The target is a stress-response A/B barrel domain-containing protein from Bacillota.

Target sequence: MIRHIFIATIKEGVTDSEIQKEMELMRSMKNELPEIKEIIVEKSKEWIGLSDVVTMTIDVESKQDFDRVIQSVAHQKVSATAPDFFRTDNFILTQIEYEKE

Starting minibinder sequence: SVDDLPISPEVLELRREILKKKGYDEYFDLDDPENRSILRVAIFSGGTFQLFSLLRRLVKEGESPKTIKRKLREFAERLKAQMEARQ

Modelled complex:
Amino acid sequence: MIRHIFIATIKEGVTDSEIQKEMELMRSMKNELPEIKEIIVEKSKEWIGLSDVVTMTIDVESKQDFDRVIQSVAHQKVSATAPDFFRTDNFILTQIEYEKE
Amino acid sequence: SVDDLPISPEVLELRREILKKKGYDEYFDLDDPENRSILRVAIFSGGTFQLFSLLRRLVKEGESPKTIKRKLREFAERLKAQMEARQ
Repeated sequence: MIRHIFIATIKEGVTDSEIQKEMELMRSMKNELPEIKEIIVEKSKEWIGLSDVVTMTIDVESKQDFDRVIQSVAHQKVSATAPDFFRTDNFILTQIEYEKE
Repeated sequence: SVDDLPISPEVLELRREILKKKGYDEYFDLDDPENRSILRVAIFSGGTFQLFSLLRRLVKEGESPKTIKRKLREFAERLKAQMEARQ
């Protein structure tokens, strides 16, 4: 399983209503992309570390499926709107591989 | 090759509208074929958030249009090299 990870801080002035709407747009990619086996989009619990952080994880079965997701219209819609909601100076983008239970 | 892969017309128009809304179209005009090539590389490498984050930073720092174009080209070349090395 491949897990694509996006972690970013919410921009100043973004309301809770606005960020929840953007997070739902992010989650909705699963409805358009059968390659997405699991998507999680949640605000940080803030127990340790930074405040006002959202984490997105997208699980796919292969590098080929990952490439299809990244290039898709659905993902590009999210990628095009994300800079309105997330800070662009401190985000994290990375991919890991893990064994599925 | 990524140079041959088309950008969806819907994606291109979406990106053009966002750039214009932010006032960045004067620095990264998508009517310029070189800039479309840079965007294509970013889309197919998964680096669009990084590319536009770099653009915003360079504009905020007051860099010249010539320097901005060079740095975006160099960034796209790095993305392309990474993507090709992974194949």

All structures and binding effects described here are computed rather than measured.

## Trial 1

Are Phe49Gln and Ser53Arg, made together in the binder's third helix, predicted to enhance affinity, reduce it or leave it alone?

They leave predicted affinity about the same, so the starting design remains the incumbent, the best so far. Gln49 gives up the ring's packing against target Phe6, Ala82 and Thr88, but keeps Pro83 and Phe91 and hydrogen-bonds to Ser79. Arg53 retains target Thr88 and also reaches Asp89. New polar contacts may offset the lost packing.

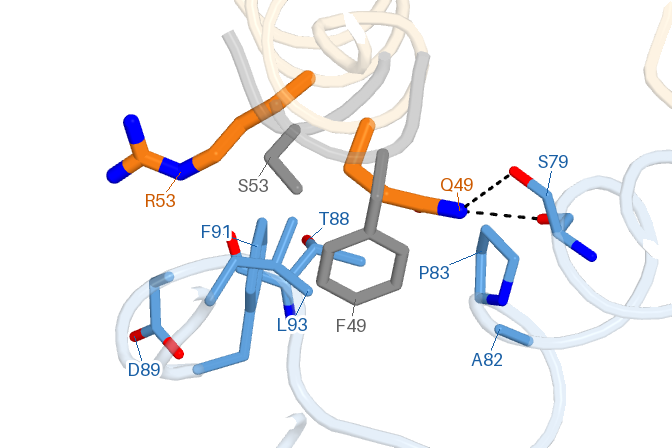
Phe49Gln and Ser53Arg, old side chains gray and new ones orange, with target residues including Ser79, Pro83, Thr88, Asp89 and Phe91 in blue. Here and below, any dashes link polar atoms that lie close in one sampled model; the text goes by what most predictions agree on, which may be fewer bonds.

## Trial 2

Is predicted binding impaired by Leu14Tyr with Ile43His?

Yes, it is impaired. In the incumbent, Leu14 of the first helix rests against target Lys77, and Ile43 of the second against target Gln76. The variant cannot be placed reliably on the target. Rigid, more polar rings may fit poorly where aliphatic side chains sat, but neither substitution can be singled out.

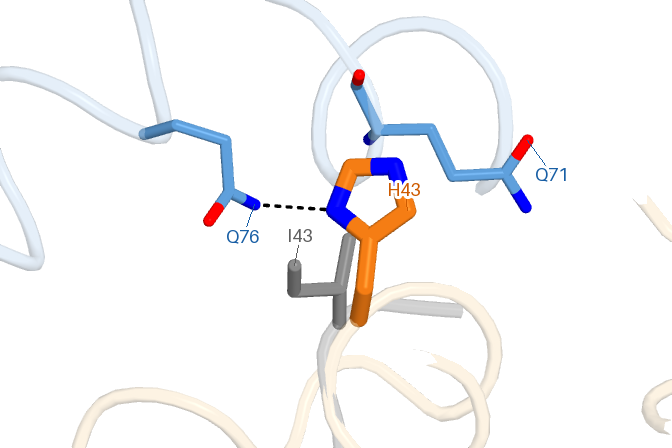
Ile43His with target Gln71 and Gln76.

## Trial 3

Which label suits the predicted effect of Arg15His: beneficial, detrimental or neutral?

Beneficial, by a large margin, and this variant becomes the incumbent. On the binder's first helix, Arg15 hydrogen-bonds to target Gln76 and Ser79, whereas His15 bonds only to Gln76. Binder Thr48 switches its hydrogen bond from Ser79 to Gln76, and binder Leu14 gains target Val73, although Val11 loses touch with Gln76. The compact histidine may let its neighbours settle more closely around the target helix than the long, charged arginine does.

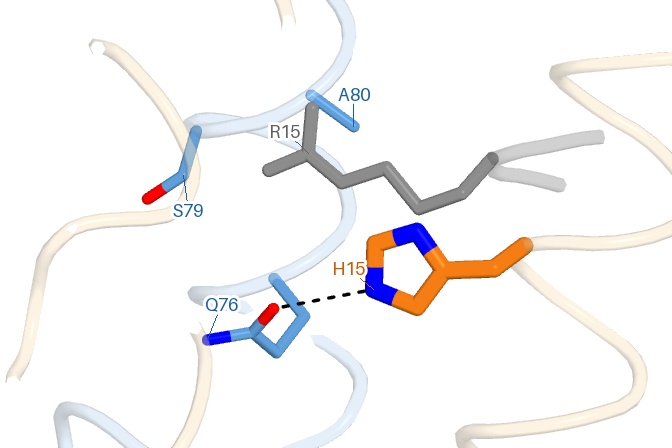
Arg15His with target Gln76, Ser79 and Ala80.

## Trial 4

What happens to modelled binding with Leu14Thr?

It is roughly unchanged, and the incumbent keeps leucine. Binder Leu14 lies against target Val73, Gln76 and Lys77. The smaller threonine reaches only Lys77, which binder Ile18 now touches too. Leucine's extra packing seems dispensable, or else its neighbour compensates.

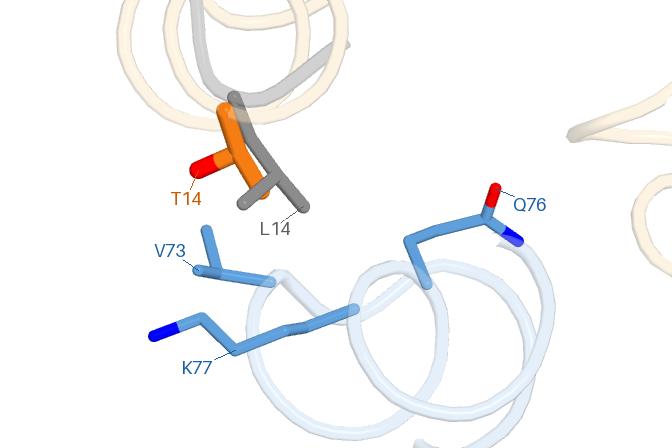
Leu14Thr with target Val73, Gln76 and Lys77.

## Trial 5

Relative to the incumbent, would Phe44Trp be expected to raise or lower binding?

Lower it, most likely, so Phe44 stays. Both rings pack against target Gln71 from the binder's second helix, so the contacts do not explain the loss. The larger indole may simply be harder to accommodate.

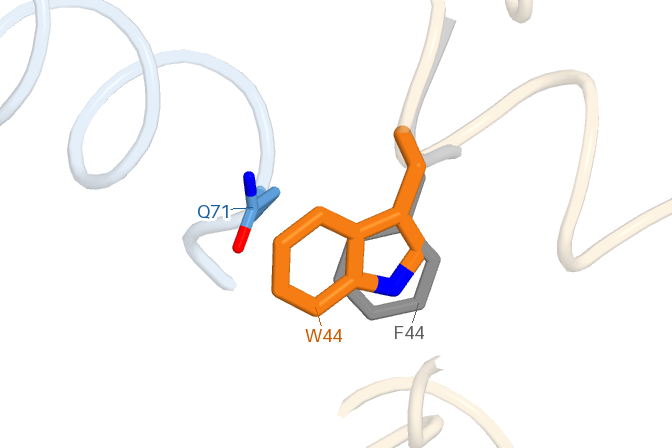
Phe44Trp with target Gln71.

## Trial 6

Is the Gln50Trp variant predicted to bind more tightly than the incumbent?

No, predicted binding is essentially unchanged, and the substitution is not kept. Gln50, in the binder's third helix, only grazes target Phe91, while tryptophan lies against both Phe91 and Leu93. An aromatic ring is a reasonable match for these hydrophobic residues, yet covering them brings no evident benefit.

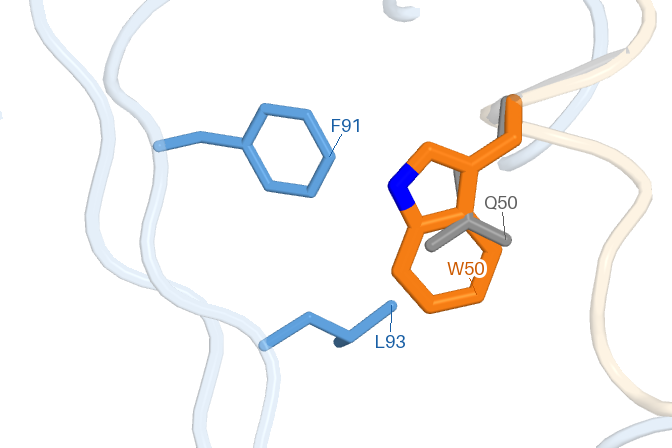
Gln50Trp with target Phe91 and Leu93.

## Trial 7

In the predictions, is Ile18Pro affinity-enhancing, affinity-reducing or neutral?

Affinity-reducing, so Ile18 stays. Proline keeps isoleucine's contact with target Ala80 and adds Thr81. Along the same first helix, however, binder Val11 and Leu14 lose target Val73, and binder Lys22 loses its salt bridge to target Asp84. Proline lacks the backbone amide hydrogen a helix relies on, so distortion plausibly outweighs the contacts gained by binder Phe44, Thr48 and Gln50.

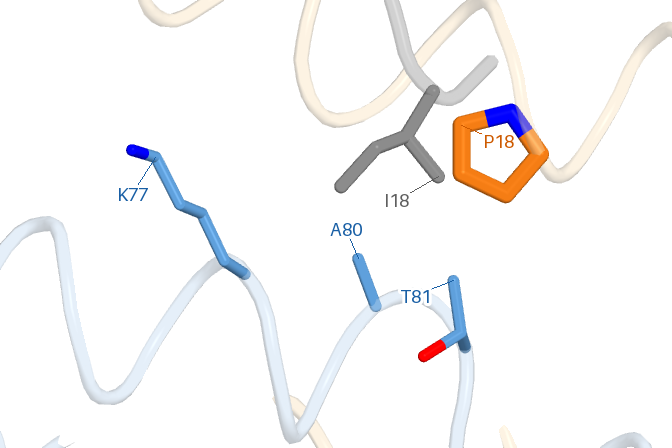
Ile18Pro with target Lys77, Ala80 and Thr81.

## Trial 8

Does combining Phe44Pro with Phe49Trp impair computed binding?

Yes, it does, and neither is kept. Binder Pro44 still meets target Gln71. Trp49 keeps phenylalanine's contacts with target Phe6, Ala82, Pro83 and Phe91, and adds Ser79, Arg87 and Thr88, so the loss is not obvious from the contacts. Proline may strain the second helix, or tryptophan may crowd its site, but the pair cannot be separated.

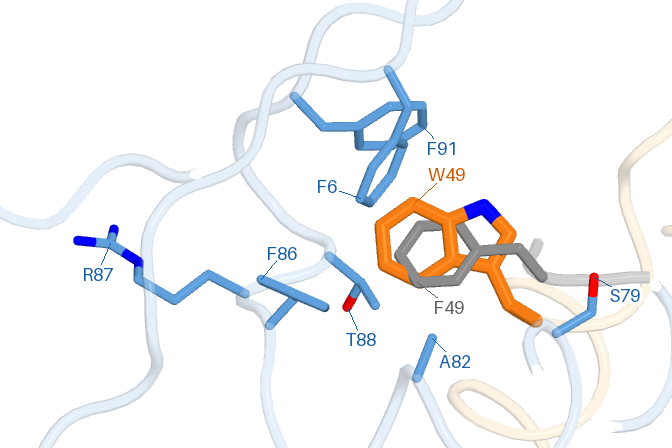
Phe49Trp with target residues including Phe6, Ala82, Thr88 and Phe91.

## Trial 9

Is Leu14Ala best labelled beneficial, detrimental or neutral for predicted binding?

Neutral, and the incumbent stands. Like threonine, alanine keeps target Lys77 while losing Val73 and Gln76, and binder Ile18 picks up target Lys77 and Thr81. This supports the idea that position 14 can shrink at little cost.

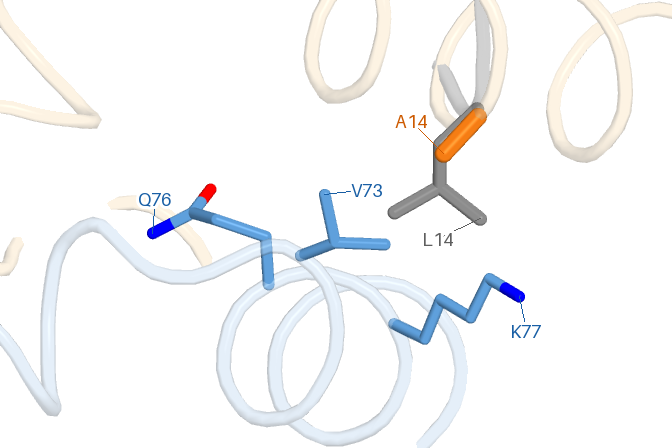
Leu14Ala with target Val73, Gln76 and Lys77.

## Trial 10

What happens to predicted binding if the binder takes Leu14Trp?

It gets far weaker, so Leu14 stays. No dependable bound arrangement emerges, leaving tryptophan's contacts unknown. Since smaller residues are tolerated, a likely reading is that the space beside target Val73, Gln76 and Lys77 cannot hold a bulky ring.

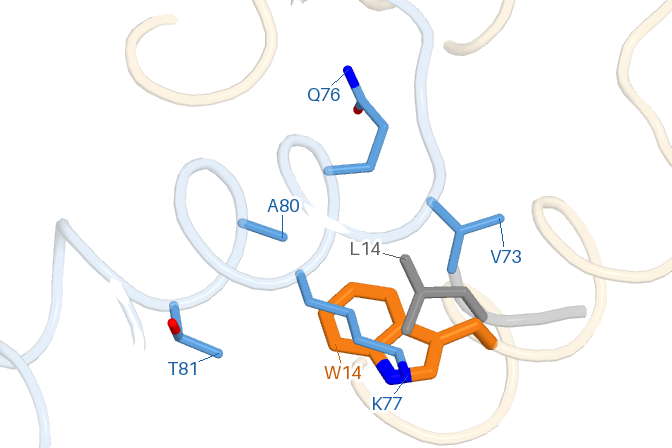
Leu14Trp with target Val73, Gln76, Lys77, Ala80 and Thr81.

## Trial 11

Would Val11Gln be expected to raise or lower binding compared with the incumbent?

Lower it, and by a lot, so it is not kept. Val11, in the binder's first helix, rests against target Val73. Glutamine trades that contact for a hydrogen bond to the backbone of target Gln71, and binder His15 loses its bond to target Gln76. Fitting in the long side chain may disturb more valuable interactions nearby.

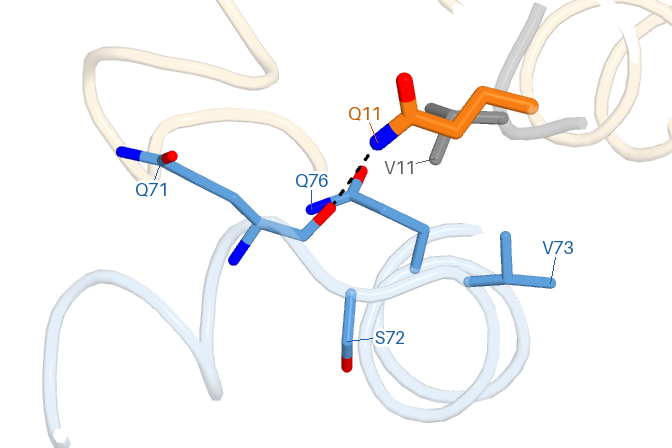
Val11Gln with target Gln71, Ser72, Val73 and Gln76.

## Trial 12

Does the variant carrying Ile43Tyr and Thr48Gln bind more tightly than the incumbent, as modelled?

No, modelled binding is far weaker, and both are dropped. Tyr43 keeps isoleucine's contacts with target Gln71 and Gln76 and adds a hydrogen bond to the Gln71 backbone. In the third helix, Gln48 still bonds to Gln76 but loses threonine's packing against target Ser79 and Ala80. That close fit may matter, though either substitution could be responsible.

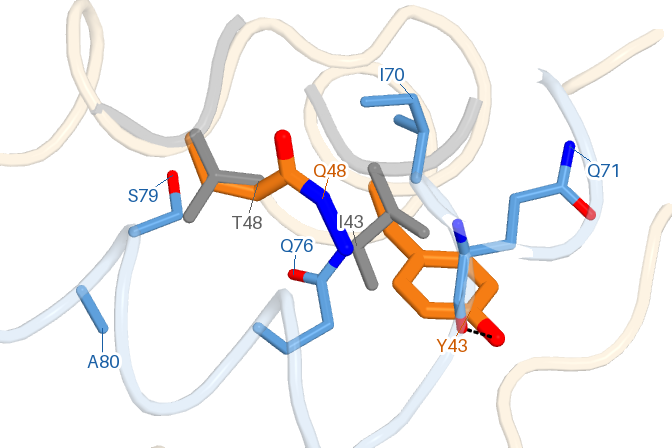
Thr48Gln and Ile43Tyr with target Ile70, Gln71, Gln76, Ser79 and Ala80.

## Trial 13

Is binding expected to be impaired by Leu14Glu with Ile43Leu?

Yes, the predicted loss is large, and the incumbent stands. Binder Leu14 and Ile43 both touch target Gln76, but the variant has no trustworthy placement to compare. Partly burying glutamate's charge near target Val73 could be costly despite the nearby Lys77, and leucine's different branching at 43 could also contribute.

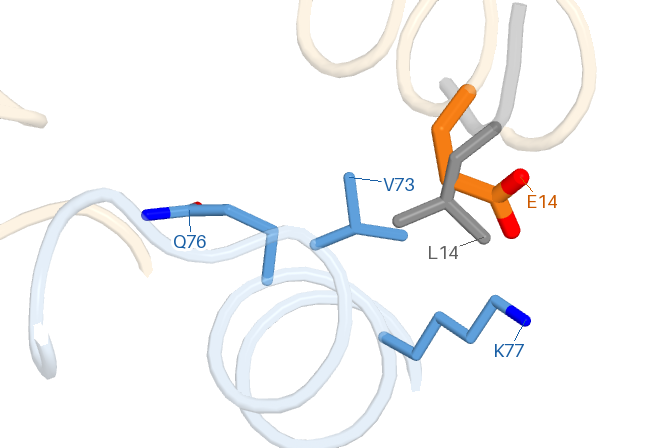
Leu14Glu with target Val73, Gln76 and Lys77.

## Trial 14

Which describes the computed effect of Glu10Phe: beneficial, detrimental or neutral?

Detrimental, strongly so, and Glu10 stays. Either side chain at this first-helix position only brushes target Val73, so the contacts offer no explanation. Replacing a charge with a hydrophobic ring that finds little to pack against may be unfavourable in itself.

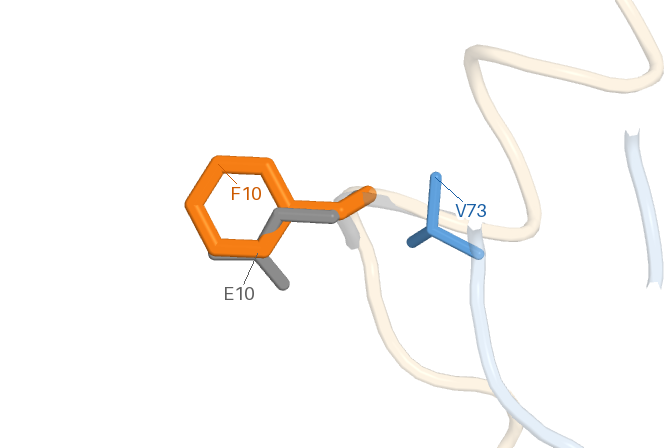
Glu10Phe with target Val73.

## Trial 15

What becomes of predicted binding with Val11Asn and Ser53Gly together?

It improves, and both join His15 in the new incumbent. Asn11 hydrogen-bonds to the backbone of target Gln71, as glutamine did, but also keeps valine's contact with Val73 and adds Gln76. Binder His15 holds its bond to Gln76, perhaps because asparagine is one methylene shorter than glutamine. Gly53 largely withdraws from target Thr88, while binder Phe49 gains target Phe86. Neither substitution can be credited alone.

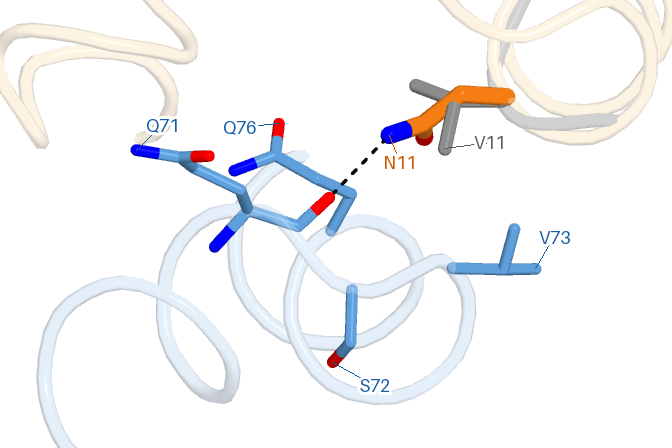
Val11Asn with target Gln71, Ser72, Val73 and Gln76.

## Trial 16

Would Leu14Val with Lys66Ala be expected to raise or lower binding relative to the incumbent?

Neither; predicted binding stays about the same, and the pair is not adopted. Valine keeps leucine's contacts with target Val73 and Lys77 but loses Gln76, consistent with the tolerance for smaller residues here. Position 66, in the binder's fourth helix, makes no lasting target contact as either lysine or alanine.

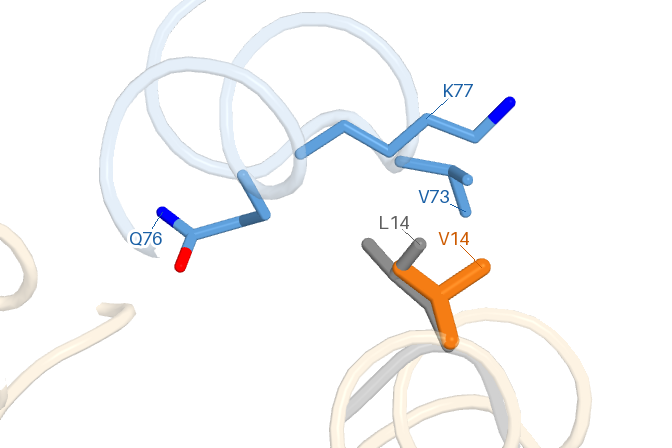
Leu14Val with target Val73, Gln76 and Lys77.

## What this target wants

The best design carries Val11Asn, Arg15His and Ser53Gly. It is predicted to bind far better than the start, with a confidently modelled interface.

Final sequence: SVDDLPISPENLELHREILKKKGYDEYFDLDDPENRSILRVAIFSGGTFQLFGLLRRLVKEGESPKTIKRKLREFAERLKAQMEARQ

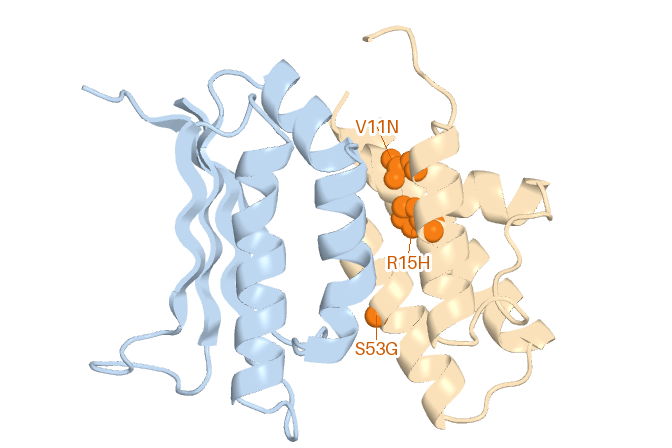
The final complex, target pale blue and binder pale orange, with side chains that differ from the start as orange spheres.

The predictions favour compact polar side chains around target Gln76. Binder His15, the clearest single gain, and Thr48 both hydrogen-bond to it, while Asn11, favoured together with Gly53, packs against it and bonds to the target's Gln71 backbone.

Hydrophobic binder residues surround this centre: Ile43 and Phe44 against target Gln71, Ile18 against Ala80 and Thr81, and a small or medium uncharged residue at 14 against Lys77. Binder Phe49 occupies the patch formed by target Phe6, Ala82, Pro83, Phe86, Thr88 and Phe91, although glutamine is tolerated there alongside Arg53. Binder Lys22 and Arg56 supply positive charges for salt bridges to target Asp84.

The predictions disfavour tryptophan at binder positions 14 and 44, glutamine at 11, phenylalanine at 10 and proline at 18. Every pair that alters Ile43 also fares worse, as does Phe44Pro with Phe49Trp. Overall, they favour a close fit along the target helix over larger side chains that merely add contacts.